# Nanobody variants against a bacterial arsenate reductase family protein

Target, a bacterial arsenate reductase family protein: MKVVIFYEKPGCCTNAKQKAALREAGCSVIERDILHNGMSESDLASFFVNLPVEKWFNMSAPQIKNAEINPKTLDAATAMALLMQNPILIRRPLMIISKRKLCGFNQWFVQRLLKTELSAKVPIYCTHLEIETSAIAK

Starting nanobody (VHH): QVQLVESGGGLVQSGDSLRLSCTASGRTVSNYVLGWYRQAPGKRRELVADIDEIGDTKYADSVKGRFTISRDNTKDTVYLQMNSLKPEDTAVYYCNAHDYFDNVDYWGKGTQVTVSS

Residues are numbered sequentially along each chain, not by an antibody scheme. The effects described here derive from computed structures and an assessment of their interfaces, not from measurement.

The site centres on a target helix bearing Trp108, Phe109 and Arg112, with strand residues and loops alongside. In the starting design, acidic CDR2 residues pair with the target's Arg100 and Arg112. The binder's Val33, His98 and Tyr100 lie against the helix's aromatic rings, while its Asn31, Phe101 and Asp102 reach the target's Asn50, Leu51 and Lys55, respectively.

Each variant is built on and compared with the template, the best design so far. Replacements are always in the binder, and only those in an improved variant are carried forward.

## 1. I54L/D102Y

I54L/D102Y is predicted to render the binder neither more nor less potent. In CDR2, Leu54 rests against the target's Arg100 as isoleucine does. In CDR3, Tyr102 trades a salt bridge to the target's Lys55 for packing against it, and the pose shifts. That packing may offset the lost charge pair.

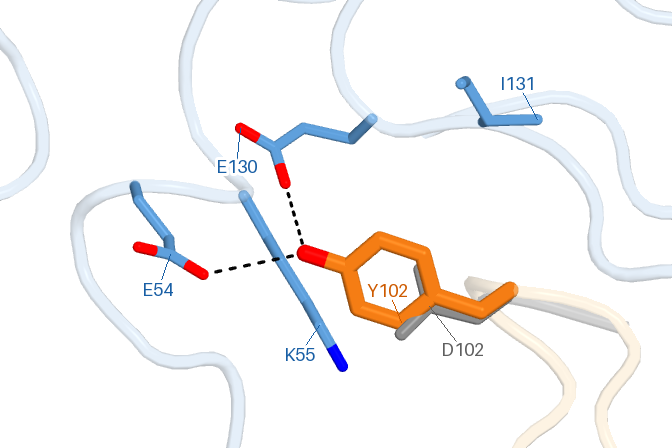
D102Y near the target's Glu54 and Lys55, with the old side chain gray, the new one orange and target residues blue. Dashes in these pictures mark polar contacts in a single prediction; the text goes by what most predictions agree on, which may be fewer bonds.

## 2. F101Y

The computed effect of F101Y on binding, judged against the template, is neutral. The binder's Phe101 touches the target's Leu51 and Cys103, whereas tyrosine retains only Leu51. The added hydroxyl seems tolerated but finds no steady partner here.

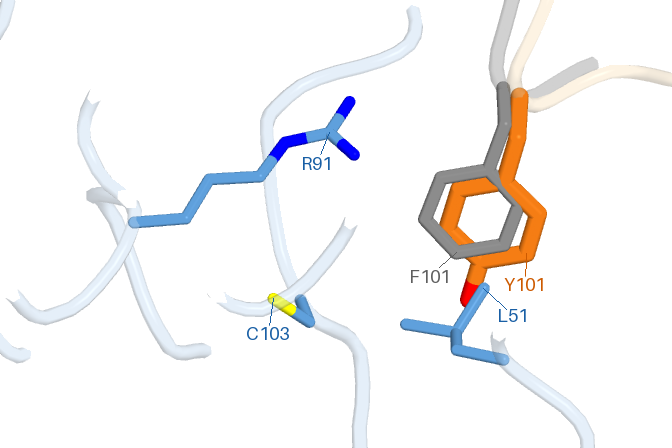
F101Y with the target's Leu51, Arg91 and Cys103.

## 3. D52W

For the D52W variant, the predicted result is a loss in binding relative to the template. The binder's Asp52 forms salt bridges with the target's Arg100 and Arg112, and with tryptophan there the complex cannot be modelled reliably. A bulky, neutral ring probably suits this charged spot poorly.

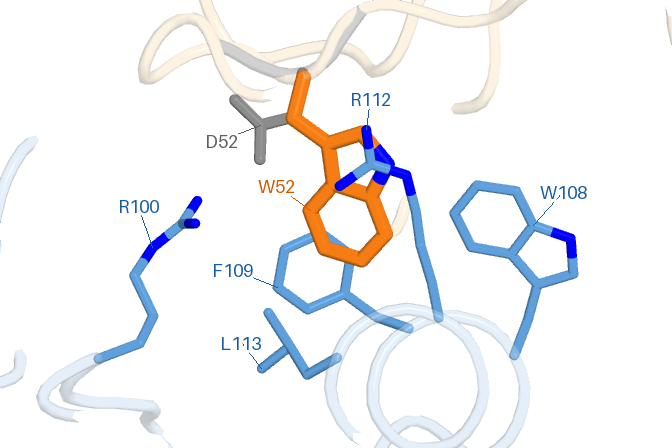
D52W laid onto the template's pose, near the target's Arg100, Phe109 and Arg112.

## 4. V33T/I54F

V33T/I54F renders the binder less potent in the prediction. In the template, Val33 of CDR1 sits against the target's Trp108 and Phe109, and Ile54 against its Arg100. The variant has no dependable pose. A hydroxyl facing the aromatic rings or extra bulk beside the arginine could be responsible.

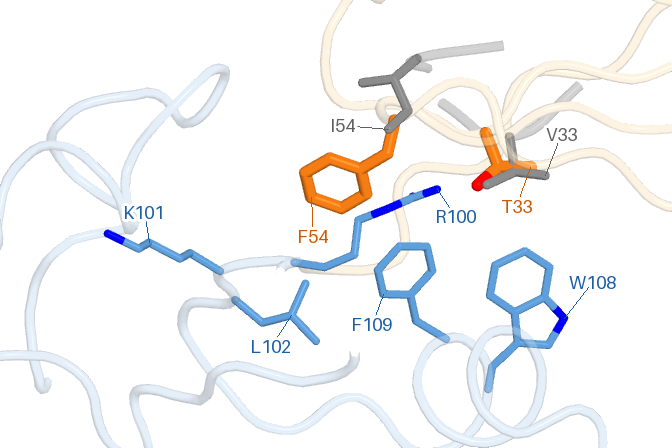
V33T/I54F with the target's Arg100, Trp108 and Phe109.

## 5. D50E/D52E

The predicted effect of D50E/D52E is a reduction in binding. Both binder aspartates pair with the target's Arg112, and Asp52 also with its Arg100. Glutamate preserves the charge, yet the binder's placement becomes uncertain, suggesting that side-chain length matters at one or both positions.

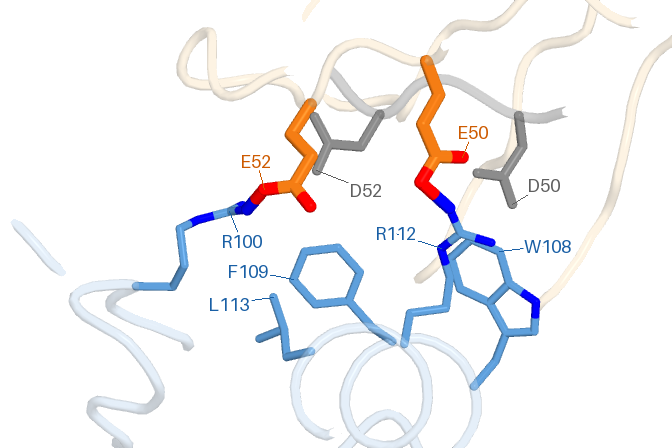
D50E/D52E near the target's Arg100 and Arg112.

## 6. D105V

Modelled binding of the D105V variant shows a large gain over the template. Neither aspartate nor valine at this CDR3 position touches the target consistently, so direct contacts do not explain it. Removing the charge may alter how the loop sits. This variant becomes the template.

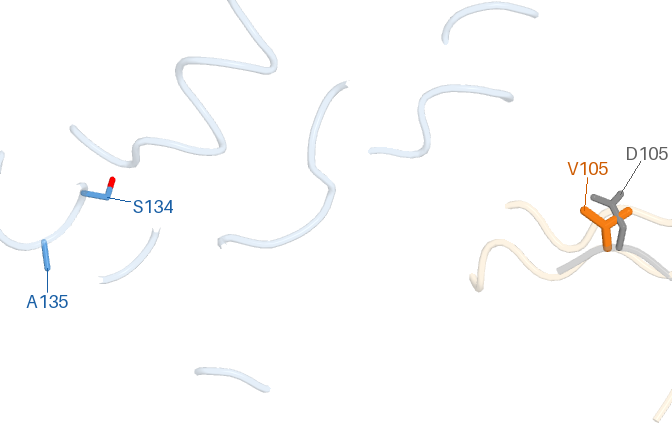
D105V with the target's Ser134 and Ala135.

## 7. V33M/F101I

V33M/F101I is expected to make the binder far less potent. The template's Val33 meets the target's Trp108 and Phe109, and its Phe101 now lies among the target's Leu51, Lys55, Arg91 and Cys103. No reliable pose emerges for the variant. Methionine may crowd the helix, or isoleucine may fail to fill the space of a ring.

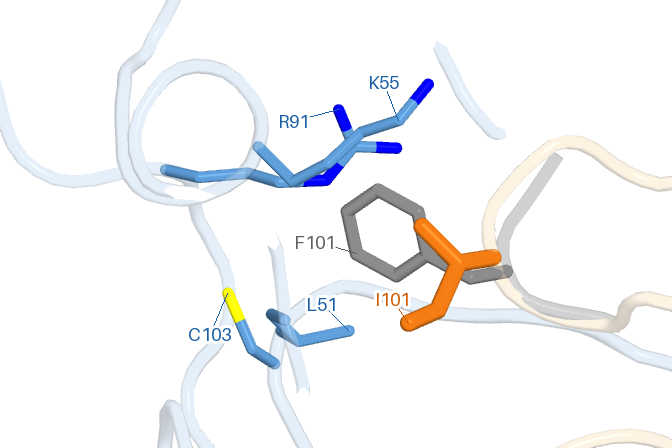
F101I laid onto the template's pose, among the target's Leu51, Lys55, Arg91 and Cys103.

## 8. E53D/F101Y

The computed effect of E53D/F101Y on binding is an improvement. The shorter Asp53 in CDR2 keeps the salt bridge to the target's Arg100. Tyr101 still packs against the target's Leu51, Lys55 and Cys103 and makes a backbone hydrogen bond to its Arg91. Elsewhere, the binder's Asp52 reaches the target's Phe109, and its Tyr100 hydrogen-bonds to the target's Arg100.

F101Y alone is neutral in variant 2, but on a different template, so the credit cannot be assigned. Both replacements are carried forward.

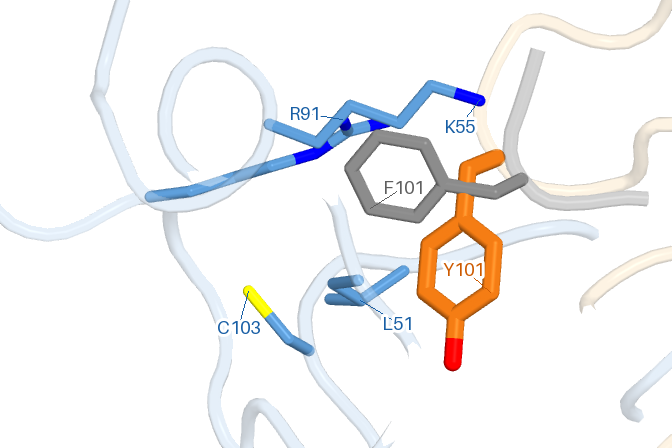
F101Y beside the target's Leu51, Lys55, Arg91 and Cys103.

## 9. D50L

For D50L, the predicted result is a large loss in binding. The binder's Asp50 both packs against the target's Arg112 and pairs with its charge. Leucine is similar in size but cannot form a salt bridge, and the variant has no trustworthy pose. The carboxylate is probably what this position needs.

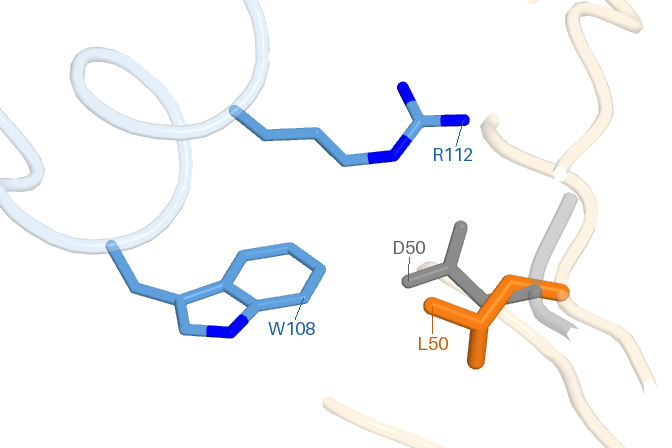
D50L near the target's Trp108 and Arg112.

## 10. K58I/Y100I

K58I/Y100I renders the binder more potent in the prediction. Lys58 of CDR2 only grazes the target's Arg112, whereas isoleucine packs against it and removes a potentially repulsive charge. Ile100 keeps the backbone hydrogen bond to the target's Asn106 and the contact with its Phe109, but gives up tyrosine's packing on Asn106 and Trp108 and its bond to the target's Arg100.

Neighbouring contacts rearrange. The binder's Val33 reaches the target's Arg112, its Asp99 makes a backbone hydrogen bond to the target's Asn106, and its Tyr101 bonds to the target's Val49 backbone. The binder's Asp50 and Asp52 lose some packing, and its Asn103 loses a bond to the target's Asn106. Either replacement may drive the gain, and both enter the template.

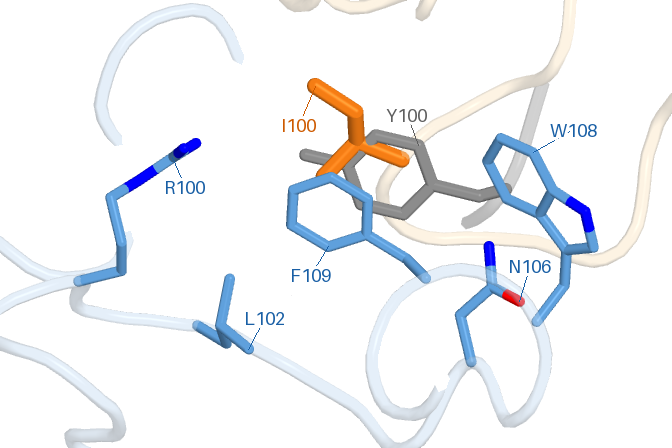
Y100I with the target's Arg100, Asn106, Trp108 and Phe109.

## 11. I51R

The predicted effect of I51R on binding is neutral. Both side chains at this CDR2 position make only marginal contact with the target's Arg112, which probably explains why an added positive charge is tolerated.

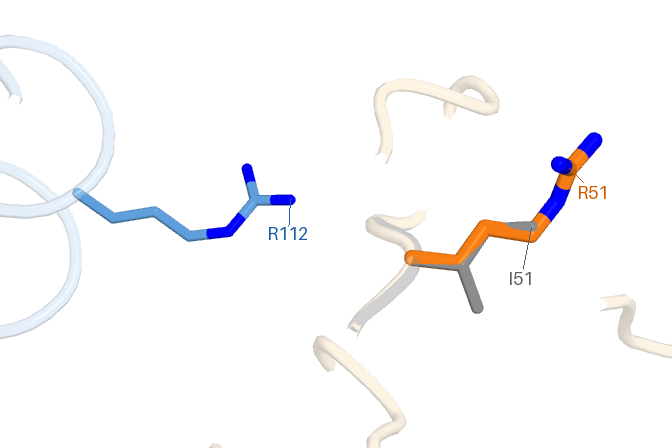
I51R near the target's Arg112, with the old binder laid onto the new pose.

## 12. I54Y/I100V

Computed binding of the I54Y/I100V variant shows a loss relative to the template. Tyr54 still lies against the target's Arg100, and Val100 retains the contacts with its Asn106 and Phe109. The binder's Asp102 loses a backbone hydrogen bond to the target's Asn106, which may contribute, but the contacts do not single out either replacement.

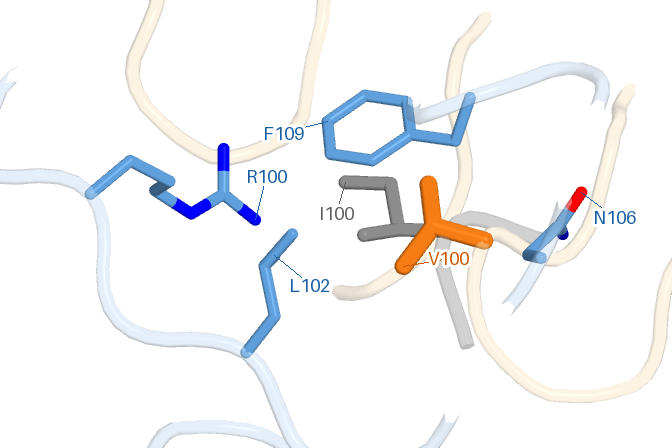
I100V with the target's Arg100, Leu102, Asn106 and Phe109.

## 13. V33G

V33G is predicted to leave the binder far less potent. Valine nestles against the target's Trp108, Phe109 and Arg112, while glycine scarcely reaches Trp108. The pose shifts, bringing the binder's Ile100 onto the target's Trp108 and its Asn103 onto the target's Ile124. The binder's Tyr101 and Asp102 lose their bonds to the target's Val49 and Asn106, respectively. Valine's packing appears to help hold the whole interface in register.

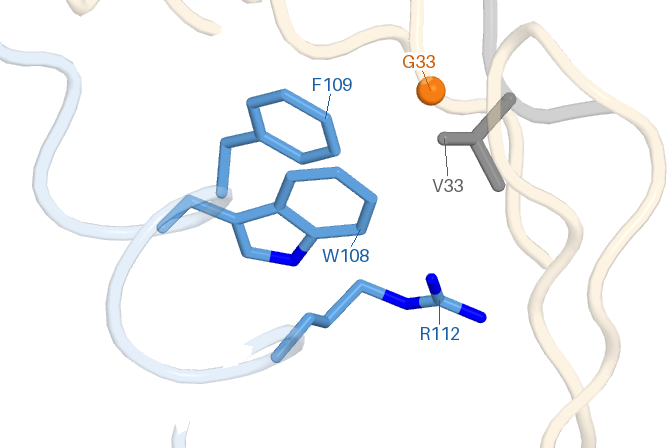
V33G facing the target's Trp108, Phe109 and Arg112.

## 14. D50R/Y101R

The modelled effect of D50R/Y101R is a large reduction in binding, and the variant's pose is uncertain. Arg50 puts a positive charge where aspartate pairs with the target's Arg112, so repulsion is likely. Arg101 replaces a ring that packs against the target's Leu51 and Cys103 and bonds to its Val49 backbone. Either change could be damaging.

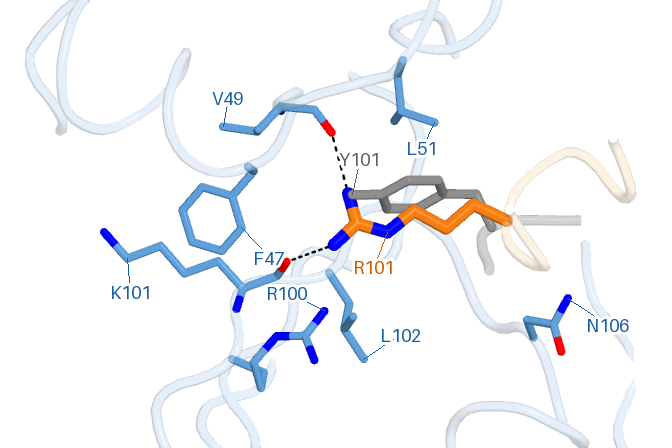
Y101R with the target's Phe47, Val49, Leu51 and Arg100.

## 15. I100V/V105A

For I100V/V105A, the predicted result is a gain in binding over the template. Val100 preserves the contacts with the target's Asn106 and Phe109, and Ala105, like valine, has no lasting target contact. The contacts therefore leave the gain unexplained. I100V also occurs in the poorer variant 12, so the accompanying replacement seems to matter. Both changes are carried forward.

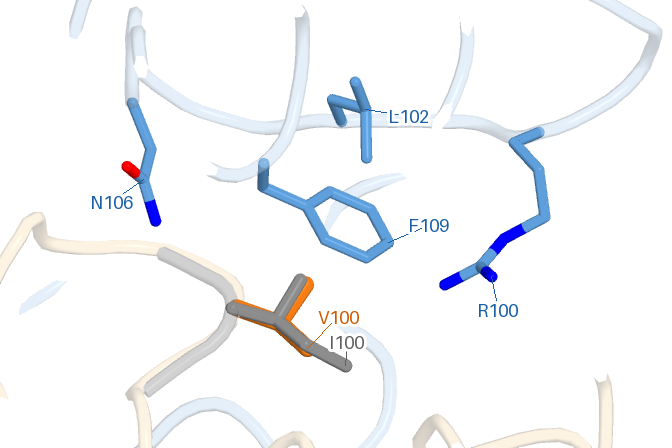
I100V beside the target's Leu102, Asn106 and Phe109.

## 16. D102R/A105Y

D102R/A105Y renders the binder far less potent in the prediction. Asp102 forms salt bridges with the target's Lys55 and Arg91 and a backbone hydrogen bond to its Asn106. Arginine instead rests on the target's Pro52, while Tyr105 just brushes its Trp108.

The pose shifts, and the binder's Asp99 and Tyr101 lose their hydrogen bonds to the target. New contacts, from binder Asp56 to target Lys115 and binder Val100 to target Trp108, do not compensate. Charge reversal is a plausible cause, though bulk at position 105 may contribute.

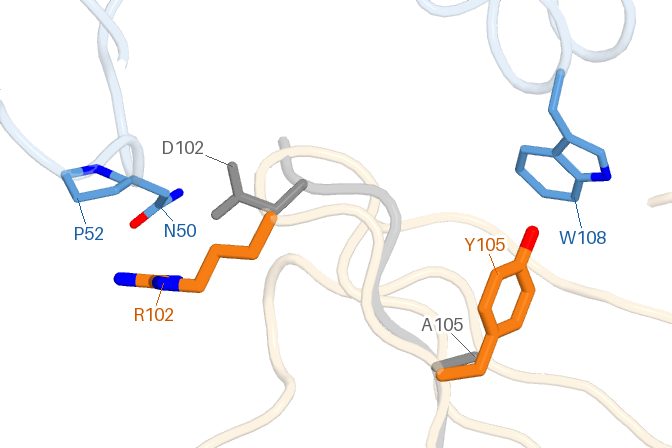
D102R/A105Y near the target's Asn50, Pro52 and Trp108, with the old binder laid onto the new pose.

## 17. I54Y/N103P

The computed effect of I54Y/N103P on binding is neutral. Tyr54 maintains the packing against the target's Arg100. In CDR3, Asn103 only skims the target's Asn106, Trp108 and Thr133, whereas proline packs against its Ile124 in a shifted pose. The new contact brings no net benefit in this pairing.

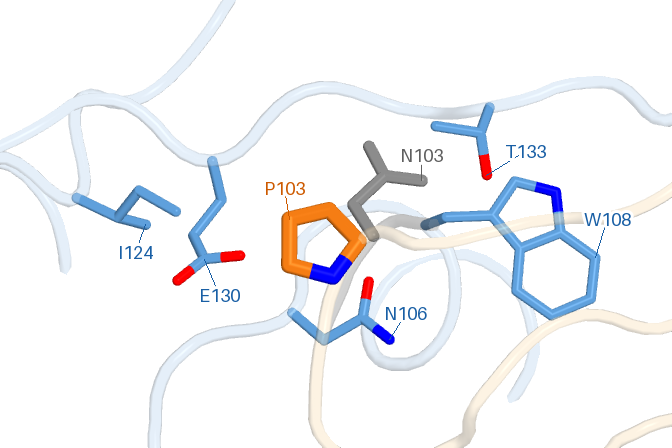
N103P with the target's Asn106, Trp108, Ile124 and Thr133.

## The best design

Variant 15 is the best overall and differs from the start by E53D/K58I/Y100V/F101Y/D105A. It is predicted to bind far better than the starting nanobody, with a confidently modelled interface.

Final sequence: QVQLVESGGGLVQSGDSLRLSCTASGRTVSNYVLGWYRQAPGKRRELVADIDDIGDTIYADSVKGRFTISRDNTKDTVYLQMNSLKPEDTAVYYCNAHDVYDNVAYWGKGTQVTVSS

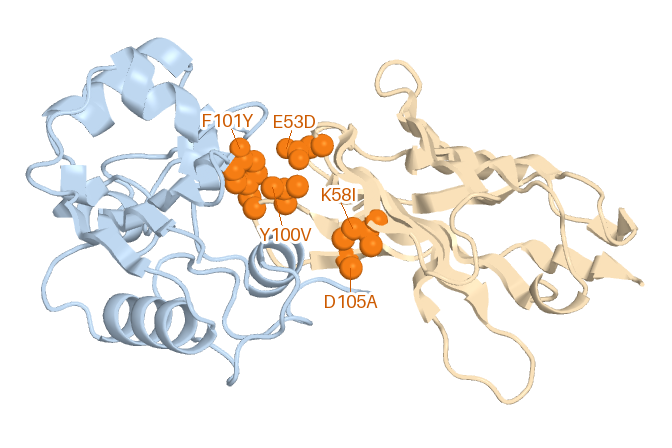
The final complex, with the target pale blue, the binder pale orange and side chains that differ from the start as orange spheres.

## What the target wants from a binder

The predictions favor an acidic CDR2 facing the target's Arg100 and Arg112, with aspartates at binder positions 50, 52, 53 and 56 and nonpolar packing from Ile54 and Ile58. Against the target's Trp108 and Phe109, they favor a compact hydrophobic Val33, supported by His98.

In CDR3, the favored arrangement has a branched nonpolar residue at 100 against the target's Phe109, an aromatic ring at 101 beside its Leu51 and Cys103, and backbone hydrogen bonds to its Asn106. Asp102 complements the target's Lys55 and Arg91, although an early variant tolerates tyrosine there. Position 105 fares best small and uncharged, despite lacking steady contact.

The predictions disfavor removing the charge at binder position 50, adding a bulky ring at 52, lengthening both of those aspartates, and stripping the side chain from 33. Variants that put arginine at 50, 101 or 102, facing this basic surface, also fare poorly, though each carries another replacement.